Scientist: The target is rhodanese from Aerococcus, with this sequence: MNQVTIEEFYDIVKADGSVNILDVRPRELYEEGHVPGAVHFPLSEIEDHLDDLDKDQVYYVICHDGKGSKKGTEILDKNGFNAINVEKGVPDYPGELEK

The starting minibinder is: NNDSPKSALERGIELYEKLIKAIEEYGKDKETKEFKKKFKKEFKKLLKKNVGLTYKGYILGLMEIVKKIKKENPDYDSELVSLLLHIAEKKLNN

Here is the predicted structure of the unmutated complex.
Amino acid sequence: MNQVTIEEFYDIVKADGSVNILDVRPRELYEEGHVPGAVHFPLSEIEDHLDDLDKDQVYYVICHDGKGSKKGTEILDKNGFNAINVEKGVPDYPGELEK
Amino acid sequence: NNDSPKSALERGIELYEKLIKAIEEYGKDKETKEFKKKFKKEFKKLLKKNVGLTYKGYILGLMEIVKKIKKENPDYDSELVSLLLHIAEKKLNN
Repeated sequence: MNQVTIEEFYDIVKADGSVNILDVRPRELYEEGHVPGAVHFPLSEIEDHLDDLDKDQVYYVICHDGKGSKKGTEILDKNGFNAINVEKGVPDYPGELEK
Repeated sequence: NNDSPKSALERGIELYEKLIKAIEEYGKDKETKEFKKKFKKEFKKLLKKNVGLTYKGYILGLMEIVKKIKKENPDYDSELVSLLLHIAEKKLNN
């Protein structure tokens, strides 16, 4: 499984504002604040929405503490997508969040 | 004209429903479904045992239910517990 630390992730987002980010948390938490540009992609719904994703793109997967995003990354890997797990989660993200 | 705001019960039920939705969005696996069933059962007990709770009373009661389920089932996913407590705690401080 490919993964990055939350600090490495922050550096990547700062360097390239067009990275693809999937936020697998419940909608209530996504709406409170999420990493700029992150798309809401609830963990329970990933397999139902694989057609919304592009196998030629890299997707960073983030959640609340790293366990949900690890599960989400595994699902994407098994389905042939290029996914990178973000260790830790949104509460540990050092940058500003958007709503 | 003395229209009351939403009752404490209505607000408590609204929070309960947000937590149910969060559980459903977290997963469809057996453990998450079991968590949801236990959570619903405990909330029914809370309602039967308590008349006239404040909204804060419902928030704290829902948080205690989440903690009780984790305590009784130590192997259950700690992220689900953490995110549910986060949602409830946010309401407590608002």

Colleague: None of these binders has been made or assayed, so every structure and binding effect here is a prediction.

Scientist: Take p.Glu25Phe, p.Leu83Phe and p.Lys90Ile together. The binder's Glu25 hydrogen-bonds to target Arg27 and Ser44, Leu83 rests on target Pro26 and His64, and Lys90 on target Glu32. What happens?

Colleague: This variant is predicted to be strongly deleterious, with no reliable placement on the target. Two bulky rings may crowd the interface, but no single substitution can be blamed. The starting sequence remains the working design.

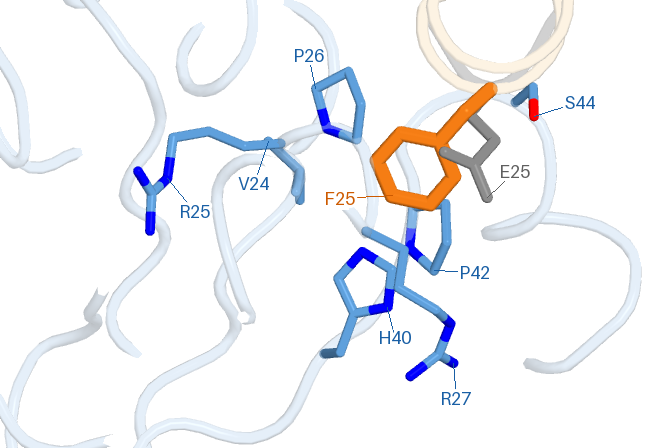
The p.Glu25Phe substitution, overlaid on the earlier pose near target Pro26, Arg27 and Ser44, with the old side chain gray, the new one orange and target residues blue. The close-ups each come from a single predicted structure, whose polar contacts are dashed; a bond that most other predictions lack is treated as absent in the text.

Scientist: What about p.Glu25Gln, p.Ser78Tyr and p.Glu79Arg? Besides Glu25's bonds, Ser78 bonds to target Lys67, and Glu79 to the backbone of target His64, Asp65, Lys67 and Gly68.

Colleague: The predicted effect is severely deleterious, and the binding geometry is uncertain. Backbone NH groups can cradle a carboxylate, so replacing Glu79 with a cation is one plausible cause.

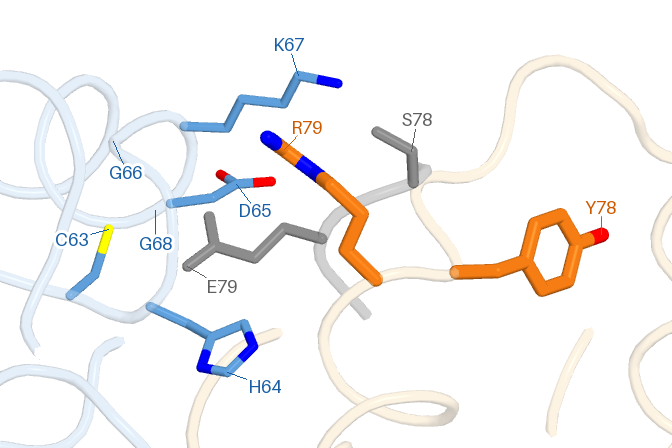
The p.Glu79Arg and p.Ser78Tyr substitutions, overlaid on the earlier pose beside target Cys63 to Gly68.

Scientist: And p.Leu53Lys with p.Ile69Leu? Neither Leu53, in a binder loop, nor Ile69, in helix 3, touches the target consistently.

Colleague: The pair is predicted to be beneficial and enters the working design. Neither new residue makes a steady contact, and binder Ser82 loses its bond to target His64. The contacts don't explain the gain, which might come from the binder's own fold.

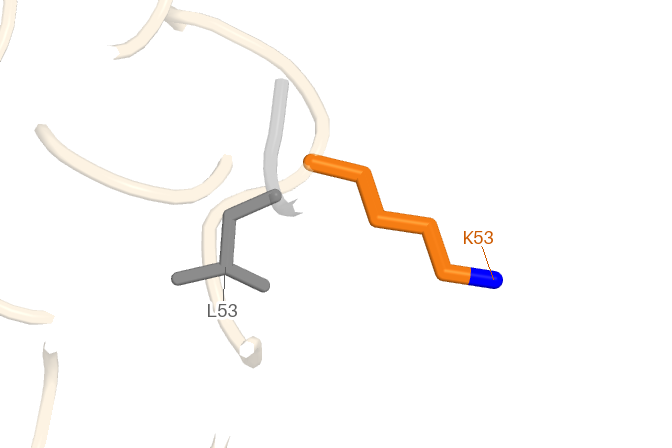
The p.Leu53Lys substitution, with no target residue close enough to draw.

Scientist: Suppose we combine p.Glu79Lys and p.Lys90Arg. Glu79 now bonds along the target backbone from His64 to Gly68, while Lys90 leans on target Glu32.

Colleague: That is predicted to be highly deleterious, leaving no dependable pose. Arginine preserves the charge at 90, so the charge reversal at 79 is the likelier cause.

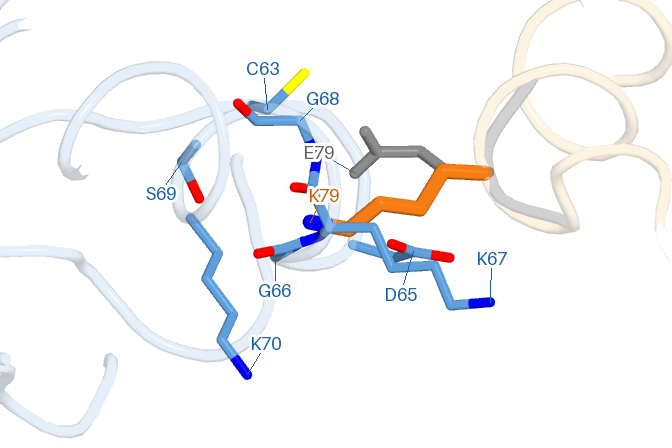
The p.Glu79Lys substitution, overlaid on the earlier pose near target Cys63 and Asp65 to Lys70.

Scientist: How do p.Ser78Thr, p.Glu79Met and p.Ile87Met fare? Ser78 bonds to target Lys67, Glu79 holds that same loop, and Ile87 lies against target Glu28 and Leu29.

Colleague: They are predicted to be strongly deleterious, and the complex can't be modelled with confidence. Methionine has roughly glutamate's reach but can't replace its hydrogen bonds, though the other substitutions may contribute.

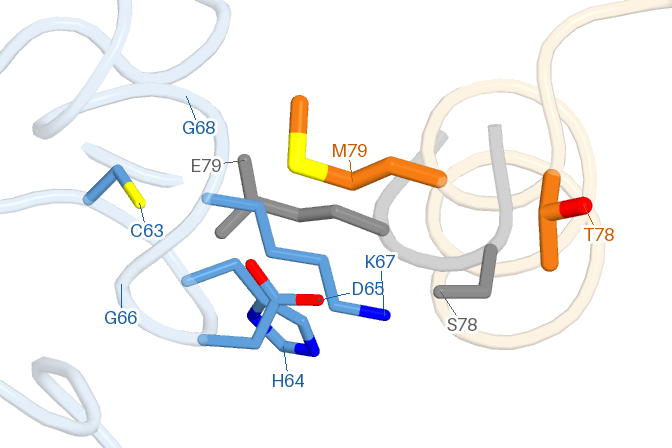
The p.Glu79Met and p.Ser78Thr substitutions beside target Cys63 to Gly68.

Scientist: Consider p.Glu25Ser and p.Leu83Asn. Both original residues touch target Pro26, with Glu25 also bonding to the target's Arg27 backbone and Leu83 meeting its His64.

Colleague: A large deleterious effect is predicted. Ser25 makes main-chain bonds to target Leu43 and Ser44 but misses Pro26 and Arg27. Asn83 touches target Pro26 and Leu29 but leaves His64. Losing an acidic anchor, putting a polar group on a nonpolar patch, or both could be responsible.

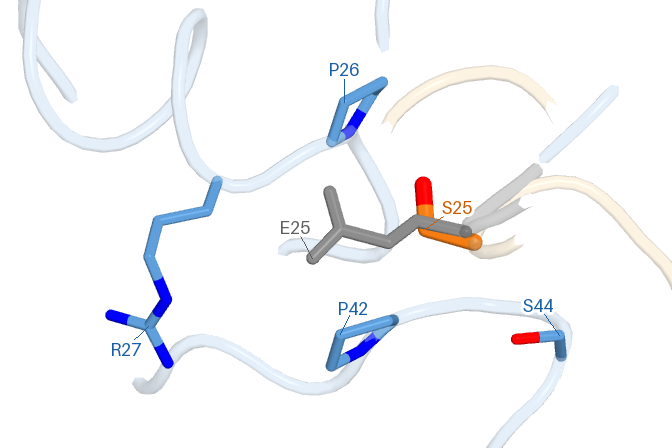
The p.Glu25Ser substitution near target Pro26, Arg27, Pro42 and Ser44.

Scientist: What of p.Tyr26Ser, p.Gly27Gln and p.Glu79Tyr? Binder Tyr26 covers target Leu43 and Gly68, Gly27 grazes target Ser44, and Glu79 bonds to the target's His64 loop.

Colleague: Together they are predicted to be very deleterious. Ser26 only brushes the target, although Gln27 gains a bond to target Lys71. Tyr79 lies against the loop without any backbone bonds, suggesting that filling the space is insufficient.

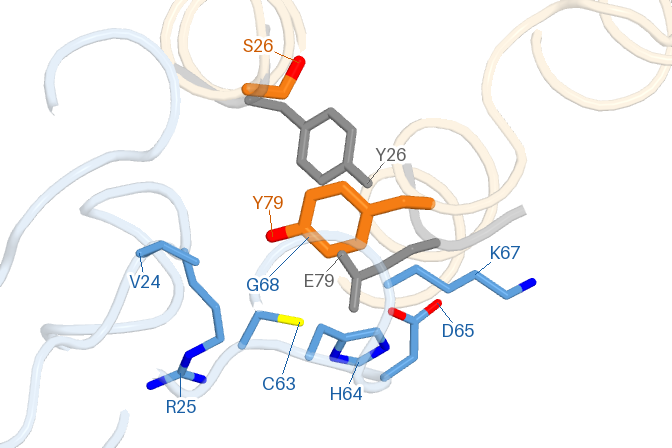
The p.Glu79Tyr and p.Tyr26Ser substitutions near target Arg25, Cys63, His64, Asp65, Lys67 and Gly68.

Scientist: Now p.Leu9Arg, p.Glu34Lys and p.Lys90Tyr. Of the three original residues, only Lys90 has a steady target contact, with Glu32. What is the effect?

Colleague: It is predicted to be beneficial, and all three join the working design. Tyr90 still rests on Glu32, while Arg9 and Lys34 form no lasting contacts. Binder Leu83 gains target Leu29, and Ser82 regains target His64. The ring may offer a broader packing surface, or the added positive charge may suit this acidic target, but the contributions can't be separated.

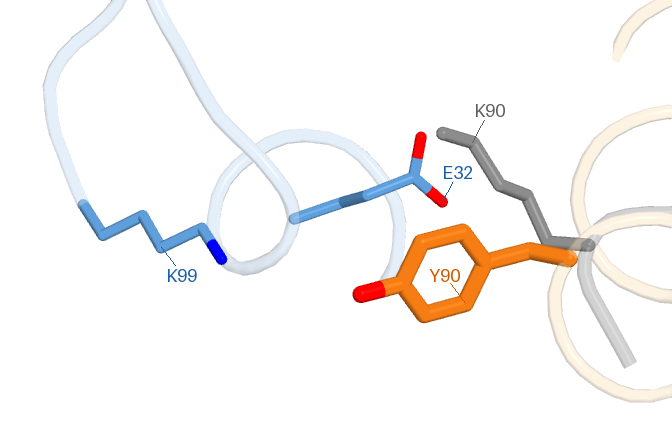
The p.Lys90Tyr substitution beside target Glu32 and Lys99.

Scientist: And p.Lys6Glu, p.Glu25Asp and p.Leu83Ile? Lys6 has no stable partner, Glu25 bonds to target Arg27 and Ser44, and Leu83 touches target Pro26, Leu29 and His64.

Colleague: This variant is predicted to be neutral, so it isn't carried forward. Glu6 also lacks a partner, and Asp25 and Ile83 keep their predecessors' contacts. A shorter acid and another branched hydrophobe apparently do the same jobs.

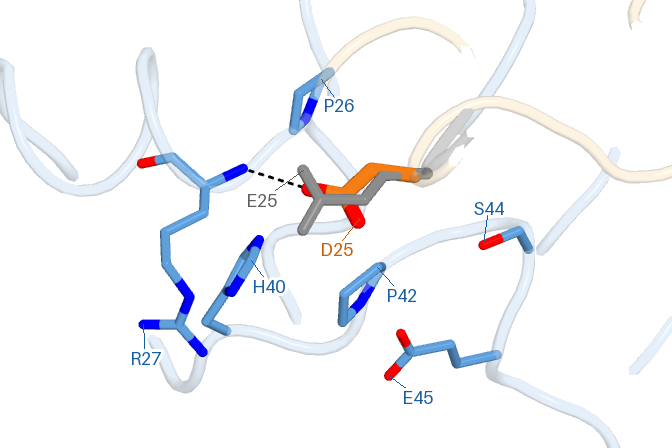
The p.Glu25Asp substitution near target Pro26, Arg27, Pro42, Ser44 and Glu45.

Scientist: What does p.Leu83Met do alone, given leucine's contacts with target Pro26, Leu29 and His64?

Colleague: It is predicted to be beneficial, and the working design takes it up. Met83 keeps all three partners and reaches target Arg25. Binder Glu25 adds a main-chain bond to target Leu43, though Ser82 loses its bond again. The longer, flexible side chain probably fills this patch more fully.

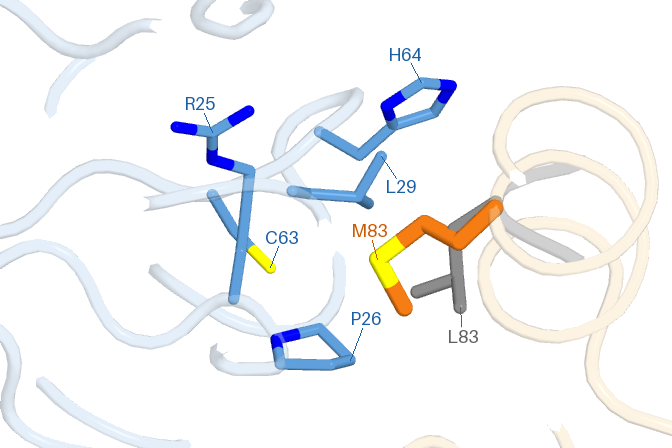
The p.Leu83Met substitution among target Arg25, Pro26, Leu29, Cys63 and His64.

Scientist: How about p.Lys28Arg with p.Asp77Leu? These binder loop residues form salt bridges to target Asp48 and Lys71, respectively.

Colleague: The prediction is neutral, and the working design stands. Arg28 keeps its bridge and adds a bond to target Ser44's backbone. Leu77 loses contact, but binder Asp29 pairs with Lys71 instead, which may compensate.

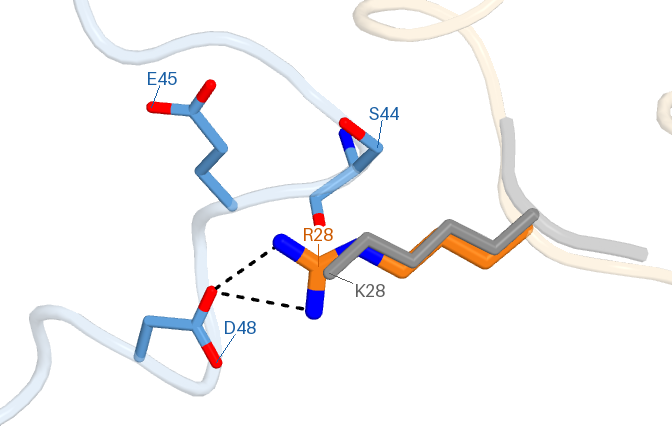
The p.Lys28Arg substitution near target Ser44, Glu45 and Asp48.

Scientist: Ala22, in the binder's first helix, sits against target Pro26. What follows from p.Ala22Gln?

Colleague: It is predicted to be strongly deleterious. Gln22 keeps Pro26 and even bonds to target Glu28's backbone, but binder Glu25 loses target Pro42 and Leu43, and Met83 loses target Arg25. The larger side chain seems to push its neighbors out of position.

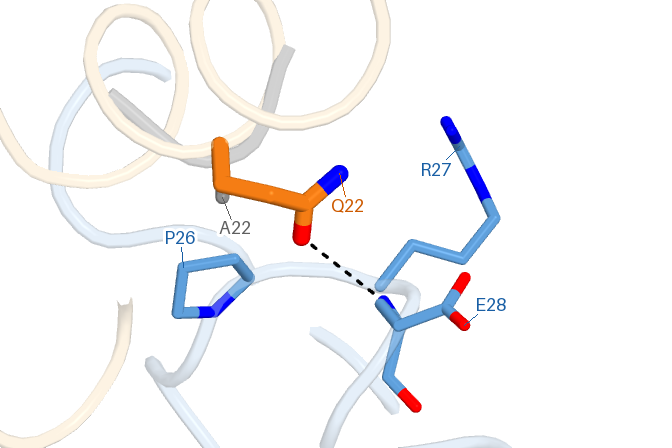
The p.Ala22Gln substitution beside target Pro26, Arg27 and Glu28.

Scientist: And p.Glu25Tyr by itself? The glutamate bonds to target Arg27, Leu43 and Ser44, and lies near the like charge of target Glu45.

Colleague: Here the prediction is severely deleterious. Tyr25 contacts target Pro26, Arg27, Pro42 and Glu45, but the bonds to Arg27 and Leu43 disappear. Extra packing and relief from repulsion apparently can't replace them. Aspartate kept the Arg27 bond and serine lost it, which also points to a preference for an acid.

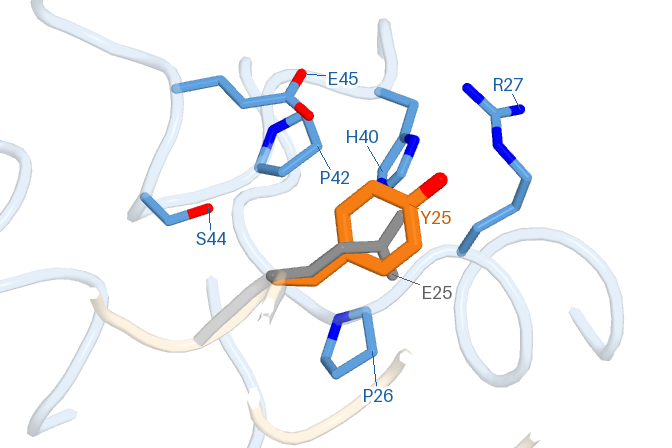
The p.Glu25Tyr substitution among target Pro26, Arg27, Pro42, Ser44 and Glu45.

Scientist: What about p.Glu79Asp? Glu79 currently bonds to the backbone of target His64, Asp65, Gly66 and Gly68, and packs against Lys67.

Colleague: That is predicted to be highly deleterious. Asp79 still bonds to the loop, exchanging Gly66 for Lys67, but no longer packs against Lys67, and binder Glu25 loses target Pro42. Other contacts appear, so the size of the loss isn't well explained. Perhaps the shorter side chain pulls the binder into a less favorable position.

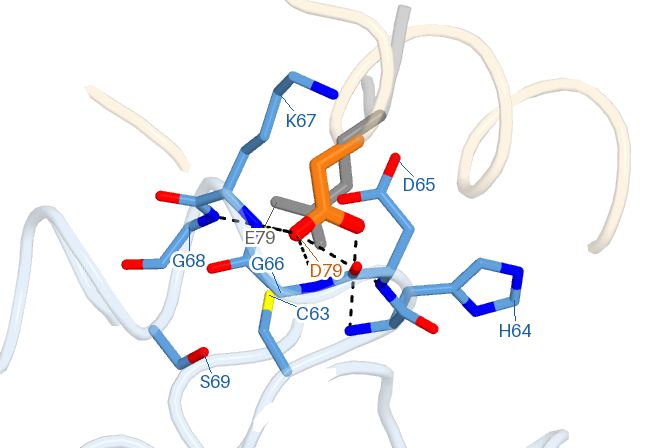
The p.Glu79Asp substitution beside target Cys63 to Ser69.

Scientist: Back at Ala22 and its contact with target Pro26, how does p.Ala22Ser fare?

Colleague: It is predicted to be neutral and isn't adopted. Ser22 keeps that contact, although binder Lys91 loses its salt bridge to target Glu28. Serine is presumably small enough to fit.

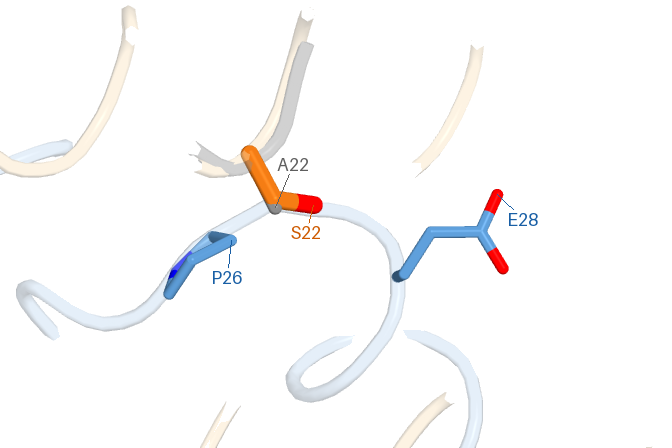
The p.Ala22Ser substitution near target Pro26 and Glu28.

Scientist: And p.Ala22Leu, replacing the same methyl group against target Pro26?

Colleague: The predicted result is strongly deleterious. Leu22 touches Pro26, but binder Glu25 and Met83 lose the same contacts as with glutamine. Since polar and nonpolar replacements behave alike, size is the likely constraint.

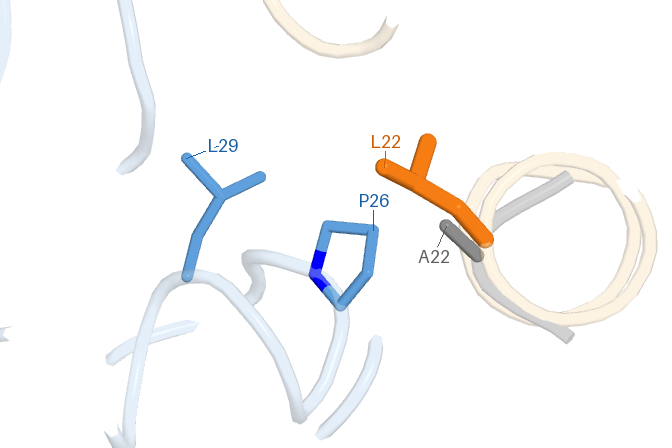
The p.Ala22Leu substitution near target Pro26 and Leu29.

Scientist: Binder Lys28 lies on target Ser44 and pairs with target Asp48. What does p.Lys28Ser do?

Colleague: Its effect is predicted to be neutral, leaving the working design unchanged. Ser28 holds neither contact, so the salt bridge seems to add little, perhaps because water competes for those charges.

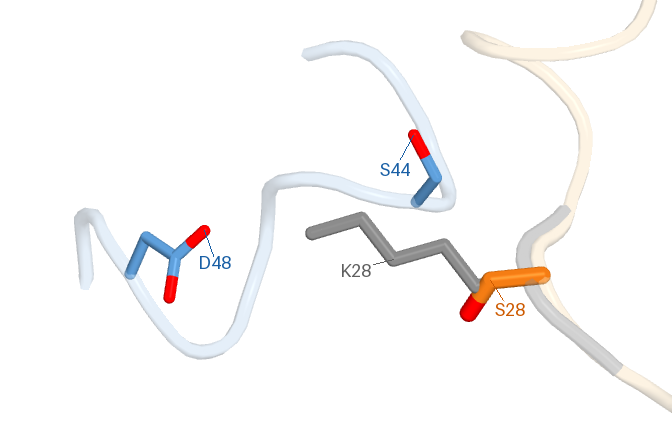
The p.Lys28Ser substitution near target Ser44 and Asp48.

Scientist: What about p.Tyr90Met, where the ring rests on target Glu32?

Colleague: That substitution is predicted to be neutral, so tyrosine stays. Met90 also rests on Glu32, although binder His86 loses its hydrogen bond to that residue. An aromatic ring appears unnecessary here.

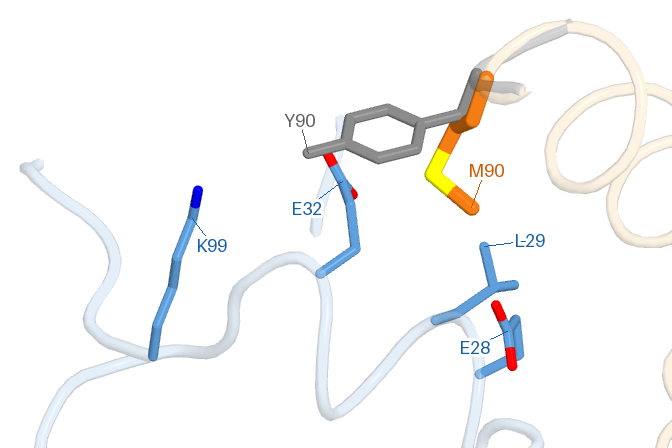
The p.Tyr90Met substitution near target Glu28, Leu29, Glu32 and Lys99.

Scientist: Which design comes out best overall?

Colleague: The one carrying p.Leu9Arg, p.Glu34Lys, p.Leu53Lys, p.Ile69Leu, p.Leu83Met and p.Lys90Tyr. It is predicted to be much better than the start, with a confidently modelled interface. Its sequence is: NNDSPKSARERGIELYEKLIKAIEEYGKDKETKKFKKKFKKEFKKLLKKNVGKTYKGYILGLMEIVKKLKKENPDYDSELVSMLLHIAEYKLNN

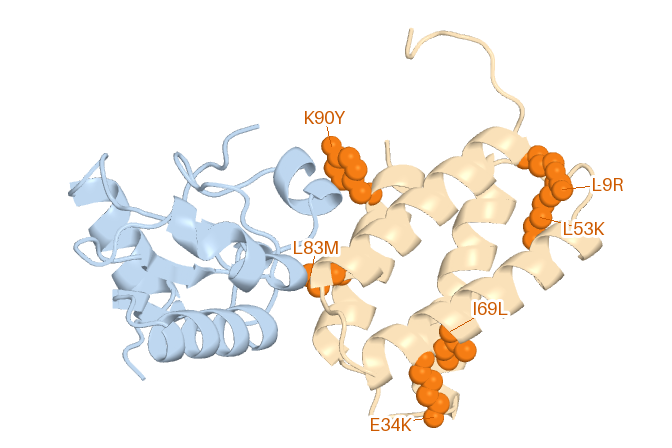
The whole final complex, with the target pale blue, the binder pale orange and side chains that differ from the start as orange spheres.

Scientist: So what does this target want from a binder?

Colleague: The predictions favor two acidic anchors that bond to the target's backbone. At binder position 79, glutamate suits the loop from target His64 to Gly68, and even aspartate falls short. At 25, glutamate or apparently aspartate engages target Arg27, while the main chain bonds to target Ser44.

Between those anchors, they favor a hydrophobic residue at 83, preferably methionine, against target Arg25, Pro26, Leu29 and His64, and a small alanine or serine at 22 against Pro26. Tyrosine or methionine serves at 90 beside target Glu32. Binder Tyr26, His86 and Ile87 add packing, though none is varied alone, and the salt bridge from Lys28 looks dispensable.

The things to avoid are bulk at 22, any replacement of Glu79, and giving up the acid at 25, even when the new side chain makes additional contacts.